Researcher: A single tryptophan sits among the helices at this site on ribonuclease VapC from Methylobacteriaceae, with both greasy and charged neighbours.

The target is: MPSDAVPVAGRVFVDTNVFLYARDDRFPEKQAMARHWLEVLADRGLIVVSPQVLGELHAVILRGRLPIDPEDAQQTTLPLEEWSEGATDLALVGDAWSLWEQTRFQWWDCVILGSAIRAGCRFLLSEDYQHGREVEGMTIVNPFRALPESIFANS

The starting minibinder, 92 residues long, is: MTGEELKEELRRLQLEFLASLPSGDSAAARRLLDFIDRLSDEDRRAFAEAAARDGEFARLMYYVGFRFWLRSNARSIFSLLYDVHQEIKRRR

Modelled complex:
Amino acid sequence: MPSDAVPVAGRVFVDTNVFLYARDDRFPEKQAMARHWLEVLADRGLIVVSPQVLGELHAVILRGRLPIDPEDAQQTTLPLEEWSEGATDLALVGDAWSLWEQTRFQWWDCVILGSAIRAGCRFLLSEDYQHGREVEGMTIVNPFRALPESIFANS
Amino acid sequence: MTGEELKEELRRLQLEFLASLPSGDSAAARRLLDFIDRLSDEDRRAFAEAAARDGEFARLMYYVGFRFWLRSNARSIFSLLYDVHQEIKRRR
Repeated sequence: MPSDAVPVAGRVFVDTNVFLYARDDRFPEKQAMARHWLEVLADRGLIVVSPQVLGELHAVILRGRLPIDPEDAQQTTLPLEEWSEGATDLALVGDAWSLWEQTRFQWWDCVILGSAIRAGCRFLLSEDYQHGREVEGMTIVNPFRALPESIFANS
Repeated sequence: MTGEELKEELRRLQLEFLASLPSGDSAAARRLLDFIDRLSDEDRRAFAEAAARDGEFARLMYYVGFRFWLRSNARSIFSLLYDVHQEIKRRR
């Protein structure tokens, strides 16, 4: 008898820019897609971020780049803290160097890759890298080139 | 109202808000925010103490806060969540 159980999708590391697009009224189509991805992933408990993602988001708010009062930056990002994993330690710095050698991405992008891989994420959700590229068993997914269903379709 | 009574009323309002999300009806969100806006400073302190003792309730607040984060900057819900967060830290 075939199983009715829905396969557990791998966890998804979410890059800072996805959160930024979710709040960016200048790009309504990307905003809607980012929000849809985030809603689907949050409902399934699949979102992972890192202290670097939170720090980057805080920096954008503090520079006045979102419609969020800088004095509210800390309190408005508290909902995201529950998904943060890991620390930026020397082991991660070492991992980032190895990833730079493999990819030649910019340094802080390699730190993001390292954080996602260390957390065991199956997917990295980001516009900035090569959609579909695999790095150490993790697949990069562009949220504006694929729907959330694409990461659940093949168990 | 006691902190526990405030917590249980807010639980109900938060669950109503989440249940309203598929329909897009904004009435539940407004009721939740109006309740928060009416809390006195004394109510907020009593609520934060009660909420900080209840991990399941605190997790509900973080999730509801995220759903507001996606669509608006409803300052009162984030401010209330911040009070709970600070109380959790104090109790460690």

Modeller: All structures and outcomes here are computed, inferred from how a model judges the interface, and none is measured. The binder meets the site with its fourth and fifth helices. Each candidate is built on the running best and compared with it.

Researcher: Take R67Y/W69E. Binder Arg67 forms salt bridges with target Glu39 and Asp43. Binder Trp69 lies against target Phe19, Arg23 and Thr76.

Modeller: This is predicted to weaken binding greatly, and no reliable pose emerges. Plausibly, removing a positive charge beside acids and putting a carboxylate in a greasy spot both hurt.

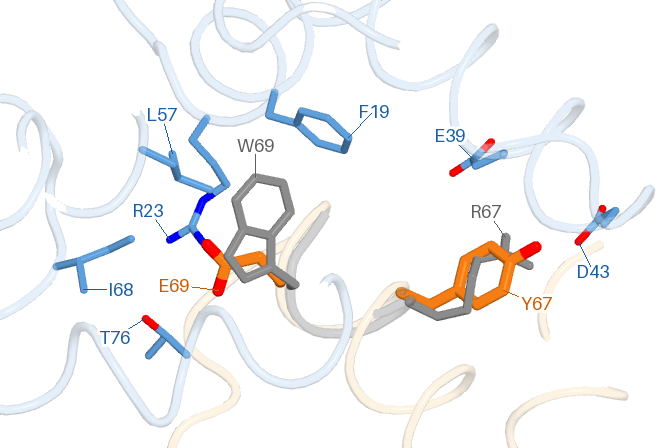
W69E and R67Y laid onto the earlier pose near target Phe19, Arg23, Glu39 and Asp43, with old side chains gray, new ones orange and target residues blue. These views use one predicted model apiece and draw its polar contacts as dashes; some don't hold up in repeat predictions, and the text doesn't count them.

Researcher: What about F66M/F78M/L81I? Binder Phe66 nestles among target Phe19, Leu38, Ala42, Leu80 and that tryptophan, Trp83. Binder Phe78 covers target Gln75, Thr76 and Pro79, and binder Leu81 meets target Leu78 and Pro79.

Modeller: Predicted binding weakens sharply, and the binder cannot be placed with confidence. All three stay hydrophobic, so shape probably matters, though their effects can't be separated.

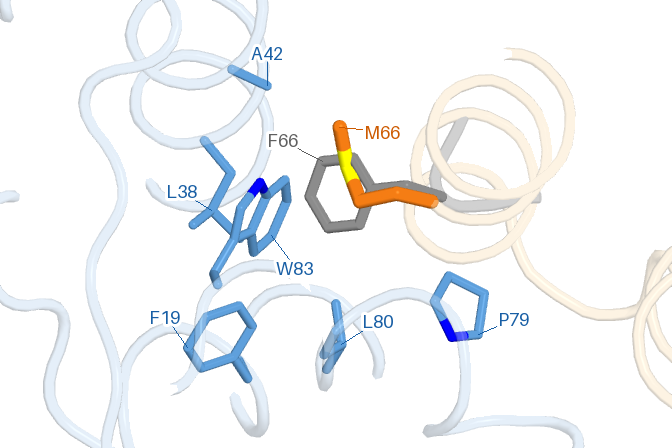
F66M beside target Phe19, Leu38, Ala42, Leu80 and Trp83.

Researcher: F66Y/S72T adds a hydroxyl to that ring and alters binder Ser72, which only grazes target Arg23.

Modeller: The pair is predicted to weaken binding. Binder Tyr66 hydrogen-bonds to the backbone of target Leu38 but no longer packs against target Phe19, while binder Thr72 stays marginal. The hydroxyl may fit poorly in so nonpolar a pocket.

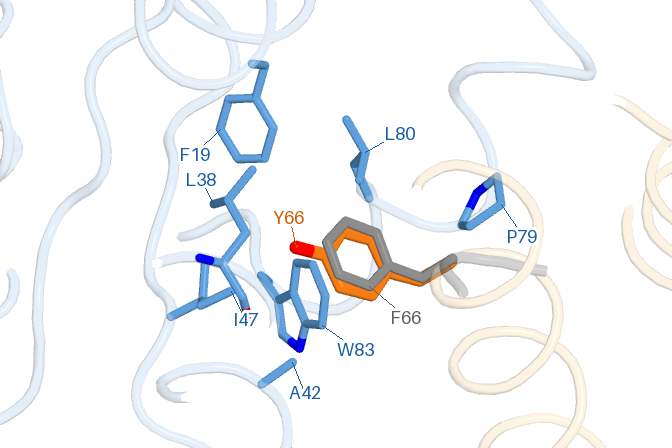
F66Y among target Phe19, Leu38, Leu80 and Trp83.

Researcher: And F66I/R67Y/L81I? That changes the binder's pocket ring, its salt-bridging arginine and its leucine on target Leu78 and Pro79.

Modeller: Binding is predicted to weaken drastically, with no dependable pose to inspect. A short, branched isoleucine may underfill the pocket, and tyrosine cannot form salt bridges as arginine does.

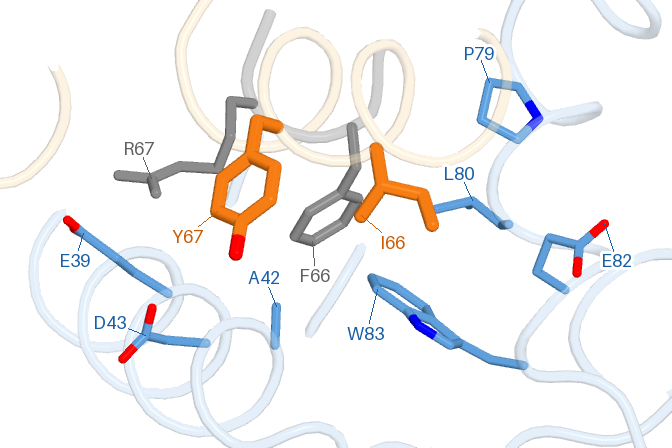
F66I and R67Y near target Glu39, Asp43, Leu80 and Trp83.

Researcher: In R67E/Y82M, binder Arg67 reverses its charge beside target Glu39 and Asp43. Binder Tyr82 rests on target Gln74, Gln75 and Leu78.

Modeller: The model predicts much weaker binding and settles on no trustworthy arrangement. Repulsion between acids is a likely cause, though losing the tyrosine's broad face could contribute.

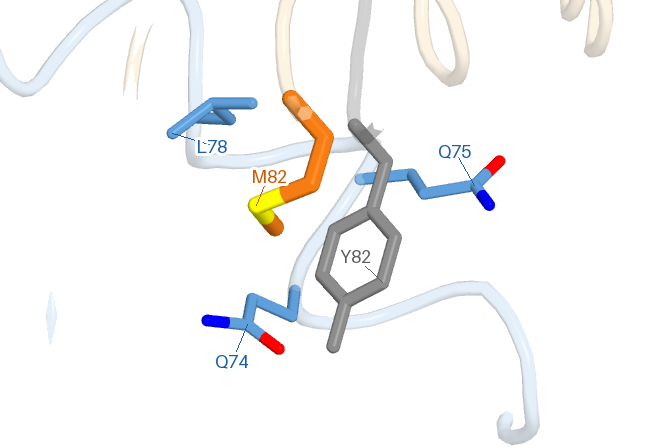
Y82M beside target Gln74, Gln75 and Leu78.

Researcher: How does Y62H/G65F/L70M fare? Binder Tyr62 touches target Leu78 and Glu82, and binder Gly65 brushes target Pro79. Binder Leu70 packs against target Leu38 and Glu39, with a backbone hydrogen bond to target Arg35.

Modeller: It is predicted to weaken binding. Binder His62 shifts to target Pro79, which binder Phe65 scarcely reaches. Binder Met70 keeps the leucine's contacts and extends to target Ala22. These contacts don't explain the loss.

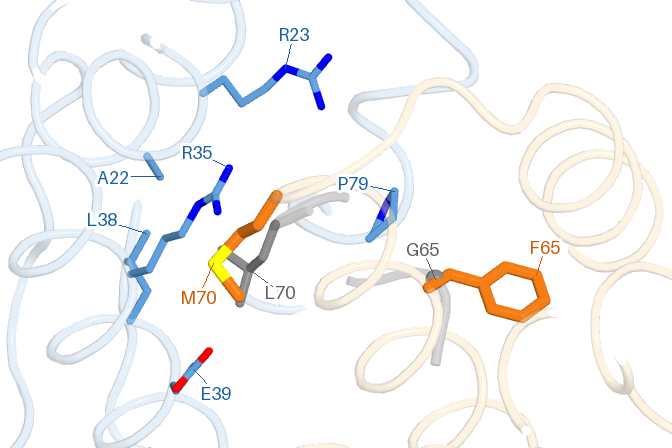
L70M and G65F with target Ala22, Arg35, Leu38, Glu39 and Pro79.

Researcher: Consider S79N/H85V. Binder Ser79 skims target Gln75, and binder His85 leans on target Leu78.

Modeller: Predicted binding is essentially unchanged, so the starting design remains the running best. Both new residues make the same contacts as the old, suggesting some latitude at this edge.

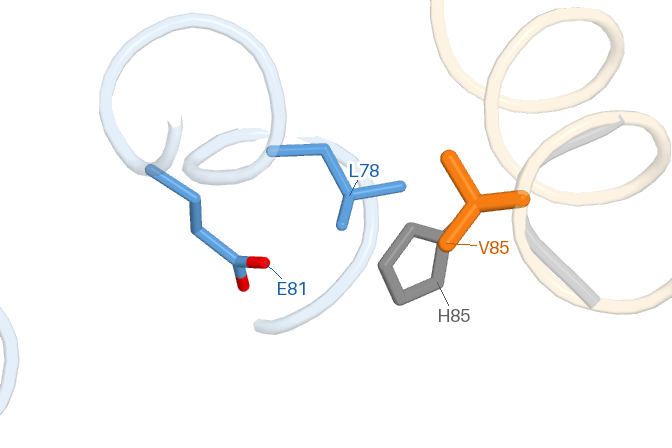
H85V near target Leu78 and Glu81.

Researcher: What of R30D/W69F? Binder Arg30 has no lasting target contact. Binder Trp69, besides its packing, hydrogen-bonds to the backbone of target Thr76.

Modeller: This is predicted to strengthen binding, and both replacements enter the running best. Binder Phe69 gives up that bond but packs against target Phe19, Thr76 and Leu80, keeping a backbone hydrogen bond to target Arg23. Binder Asn73 also bonds to that arginine. The smaller ring may fit better, although binder Asp30, still away from the target, could act indirectly.

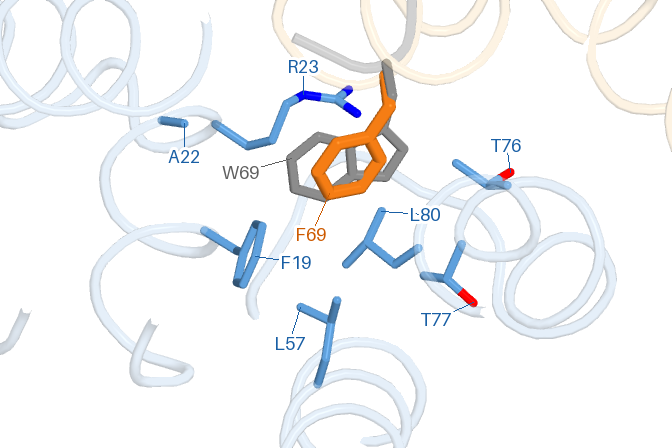
W69F among target Phe19, Arg23, Thr76 and Leu80.

Researcher: F69W/L70Q/H85I swaps that ring back, and replaces binder Leu70 on target Leu38 and Glu39 and binder His85 on target Leu78.

Modeller: A large weakening of binding is predicted. Binder Trp69 packs widely and binder Ile85 keeps the histidine's contact. Binder Gln70 hydrogen-bonds to target Arg35 but leaves target Leu38 and Glu39, and binder Arg67 trades target Glu39 for Asp43. Tryptophan served in the starting design, so I suspect the polar glutamine most.

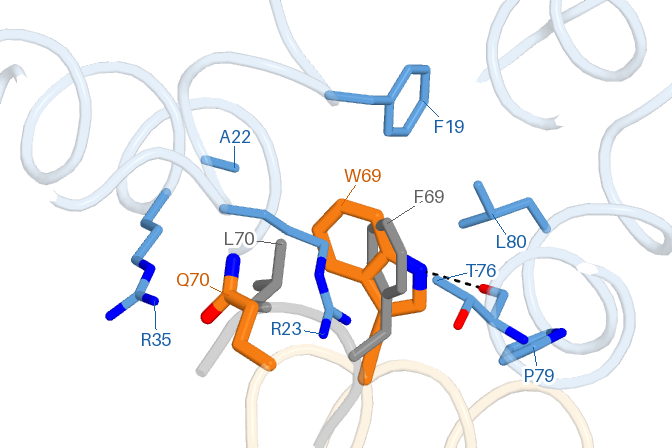
F69W and L70Q near target Phe19, Arg23, Arg35 and Thr76.

Researcher: F69Y/F78Y adds hydroxyls to binder Phe69, on target Phe19, Thr76 and Leu80, and binder Phe78, now on target Gln75 and Thr76.

Modeller: Together they are predicted to weaken binding severely. Binder Tyr69 hydrogen-bonds to the backbone of target Phe19 but loses target Leu80, while binder Tyr78 packs as before. Binder Arg71 loses its salt bridge to target Glu39. Burying a hydroxyl may cost more than its new bond repays.

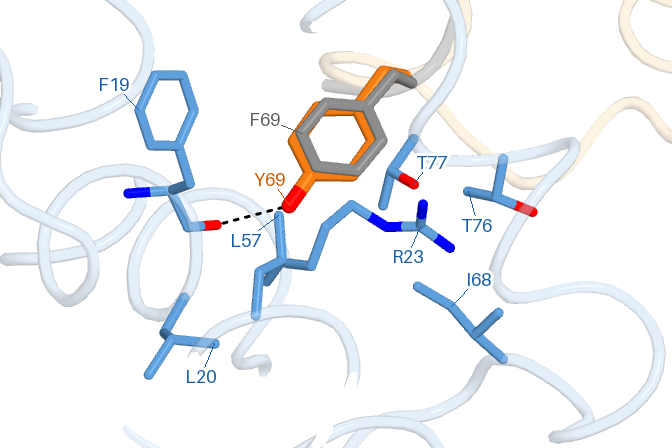
F69Y beside target Phe19, Arg23 and Thr76.

Researcher: And Y62N/G65W/R71E? Binder Tyr62 touches target Glu82, and binder Gly65 hardly meets target Pro79. Binder Arg71 pairs with target Glu39 while lying against the like-charged target Arg35.

Modeller: Predicted binding becomes far weaker. Binder Asn62 touches target Pro79 and Glu82, binder Trp65 spreads over target Gln75 through Pro79, and binder Glu71 sits near target Glu39. Acid repulsion or crowding by the tryptophan could be responsible.

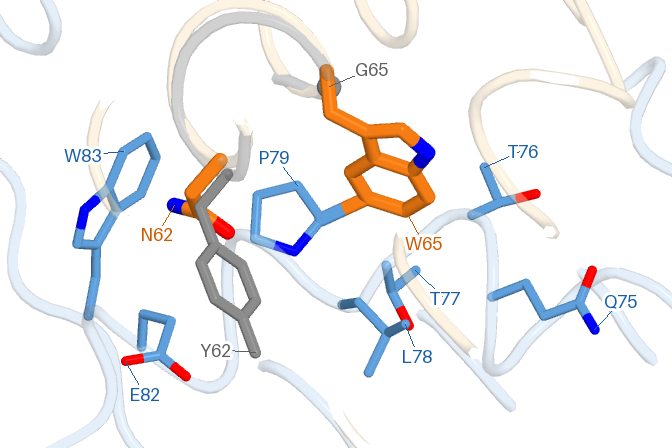
Y62N and G65W along target Gln75 through Pro79 and Glu82.

Researcher: D41P/R71Y/A74P also changes binder Arg71, between target Arg35 and Glu39. Binder Asp41 and Ala74 make no persistent target contact.

Modeller: The trio is predicted to strengthen binding and becomes the running best. Binder Tyr71 packs against target Arg35 and hydrogen-bonds to target Glu39. A neutral residue plausibly engages both charges without repelling either. The prolines stay off the target but might stiffen the binder, so the credit is uncertain.

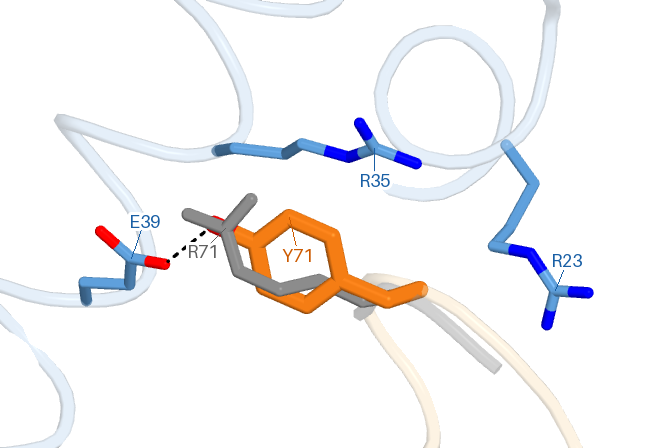
R71Y with target Arg23, Arg35 and Glu39.

Researcher: What does Y62N/I77Y do? Binder Tyr62 now lies against target Leu78 and Glu82, while binder Ile77 has no regular partner on the target.

Modeller: Stronger binding is predicted, and both are carried forward. Binder Asn62 packs on target Pro79 and hydrogen-bonds to target Glu82. Binder Tyr77 stays clear of the target, and binder Asn73 gains contact with target Thr76. A small hydrogen-bond donor may suit this acidic rim. That would shift suspicion in Y62N/G65W/R71E toward the other two replacements.

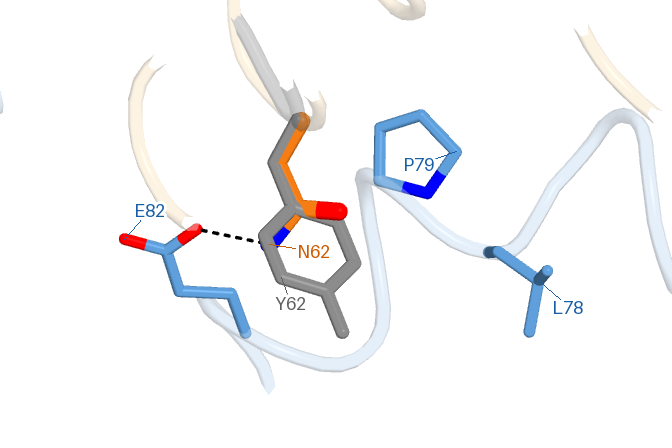
Y62N beside target Leu78, Pro79 and Glu82.

Researcher: Take N62F/F66M/H85Q. It changes that binder asparagine, binder Phe66 in the pocket by target Trp83, and binder His85 on target Leu78.

Modeller: This is predicted to weaken binding substantially. Binder Phe62 keeps packing but loses the hydrogen bond, and binder Gln85 adds one to target Glu81. Binder Met66 retains only target Trp83 from the whole pocket, which seems the likeliest cause.

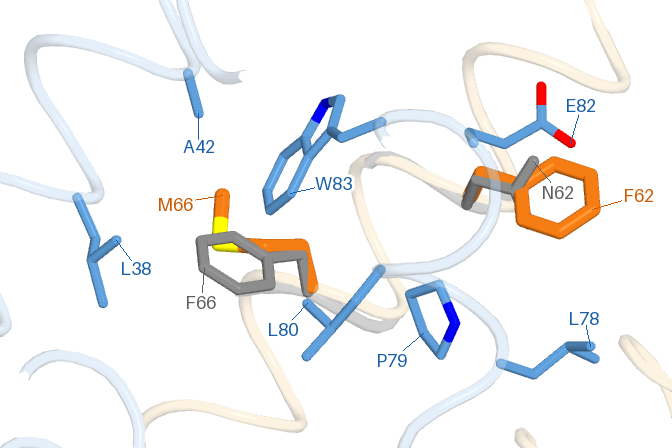
F66M and N62F near target Leu38, Pro79, Glu82 and Trp83.

Researcher: How about R67K/L70I/S72T? Binder Arg67 pairs with target Glu39, binder Leu70 packs against target Leu38 and Glu39, and binder Ser72 now makes a backbone hydrogen bond to target Arg23.

Modeller: Predicted binding holds about level, and the running best stays. Binder Lys67 bridges to target Asp43 instead, while binder Ile70 and Thr72 preserve the earlier contacts. Keeping the charge and the branched hydrophobe seems sufficient. Threonine's apparent tolerance also points to the tyrosine as the trouble in F66Y/S72T.

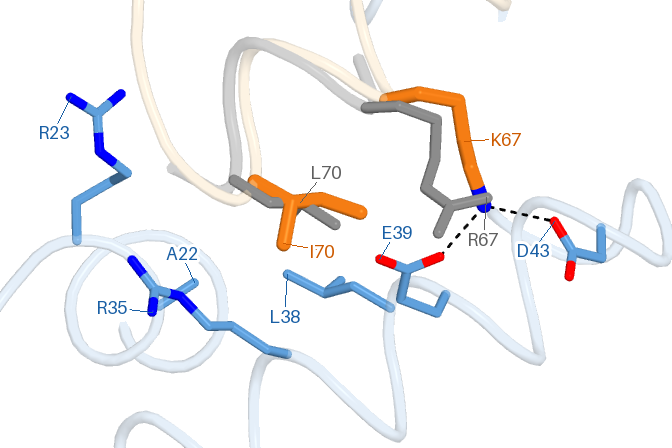
L70I and R67K with target Arg35, Leu38, Glu39 and Asp43.

Researcher: And R67L/F69N/F78E? Binder Arg67 holds target Glu39, binder Phe69 touches target Phe19 and Thr76, and binder Phe78 covers target Gln75, Thr76 and Pro79.

Modeller: The prediction is for greatly weakened binding. Binder Leu67 makes no stable contact. Binder Asn69 hydrogen-bonds to the backbone of target Thr76 but leaves target Phe19. Binder Glu78 keeps only target Gln75 and approaches the acidic target Asp72. Lost packing and poorer charge matching probably combine.

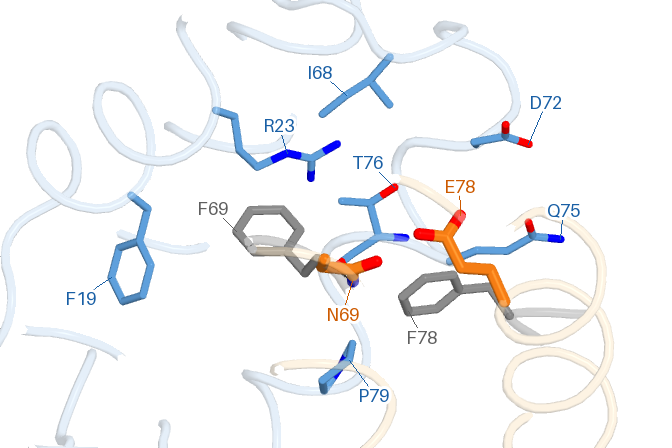
F69N and F78E near target Phe19, Asp72, Gln75 and Thr76.

Researcher: Which design comes out best overall?

Modeller: The one carrying R30D/D41P/Y62N/W69F/R71Y/A74P/I77Y. It has a confidently modelled interface and is predicted to bind far more strongly than the start.

Its sequence is: MTGEELKEELRRLQLEFLASLPSGDSAAADRLLDFIDRLSPEDRRAFAEAAARDGEFARLMNYVGFRFFLYSNPRSYFSLLYDVHQEIKRRR

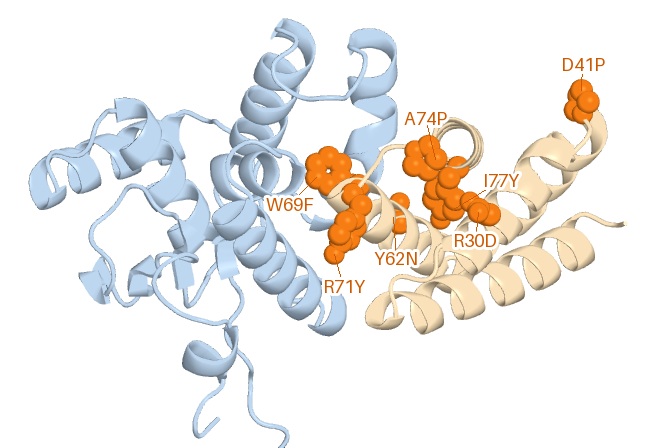
The whole final complex, with the target pale blue, the binder pale orange and side chains that differ from the start as orange spheres.

Researcher: So what does this target want from a binder?

Modeller: The replacements came in groups, so each preference is an inference. The predictions favor a hydrophobic core of binder Phe66 in the pocket of target Phe19, Leu38, Ala42, Ile47, Leu80 and Trp83, binder Phe69 against target Phe19 and Thr76, and leucine or isoleucine at binder 70. Binder Phe78, Leu81 and Tyr82 extend the packing along target Gln75 to Pro79.

Around that core, they favor arginine or lysine at binder 67 for target Glu39 or Asp43, a neutral tyrosine at binder 71 between target Arg35 and Glu39, and asparagine at binder 62 for target Glu82. Binder Tyr63 and Arg75, never varied, also engage target acids.

They disfavor acids at binder 67, 69, 71 and 78, hydroxyls on the core rings, nonaromatic residues at binder 66 and bulk at binder 65. A new hydrogen bond in the core seems a poor trade for lost hydrophobic packing.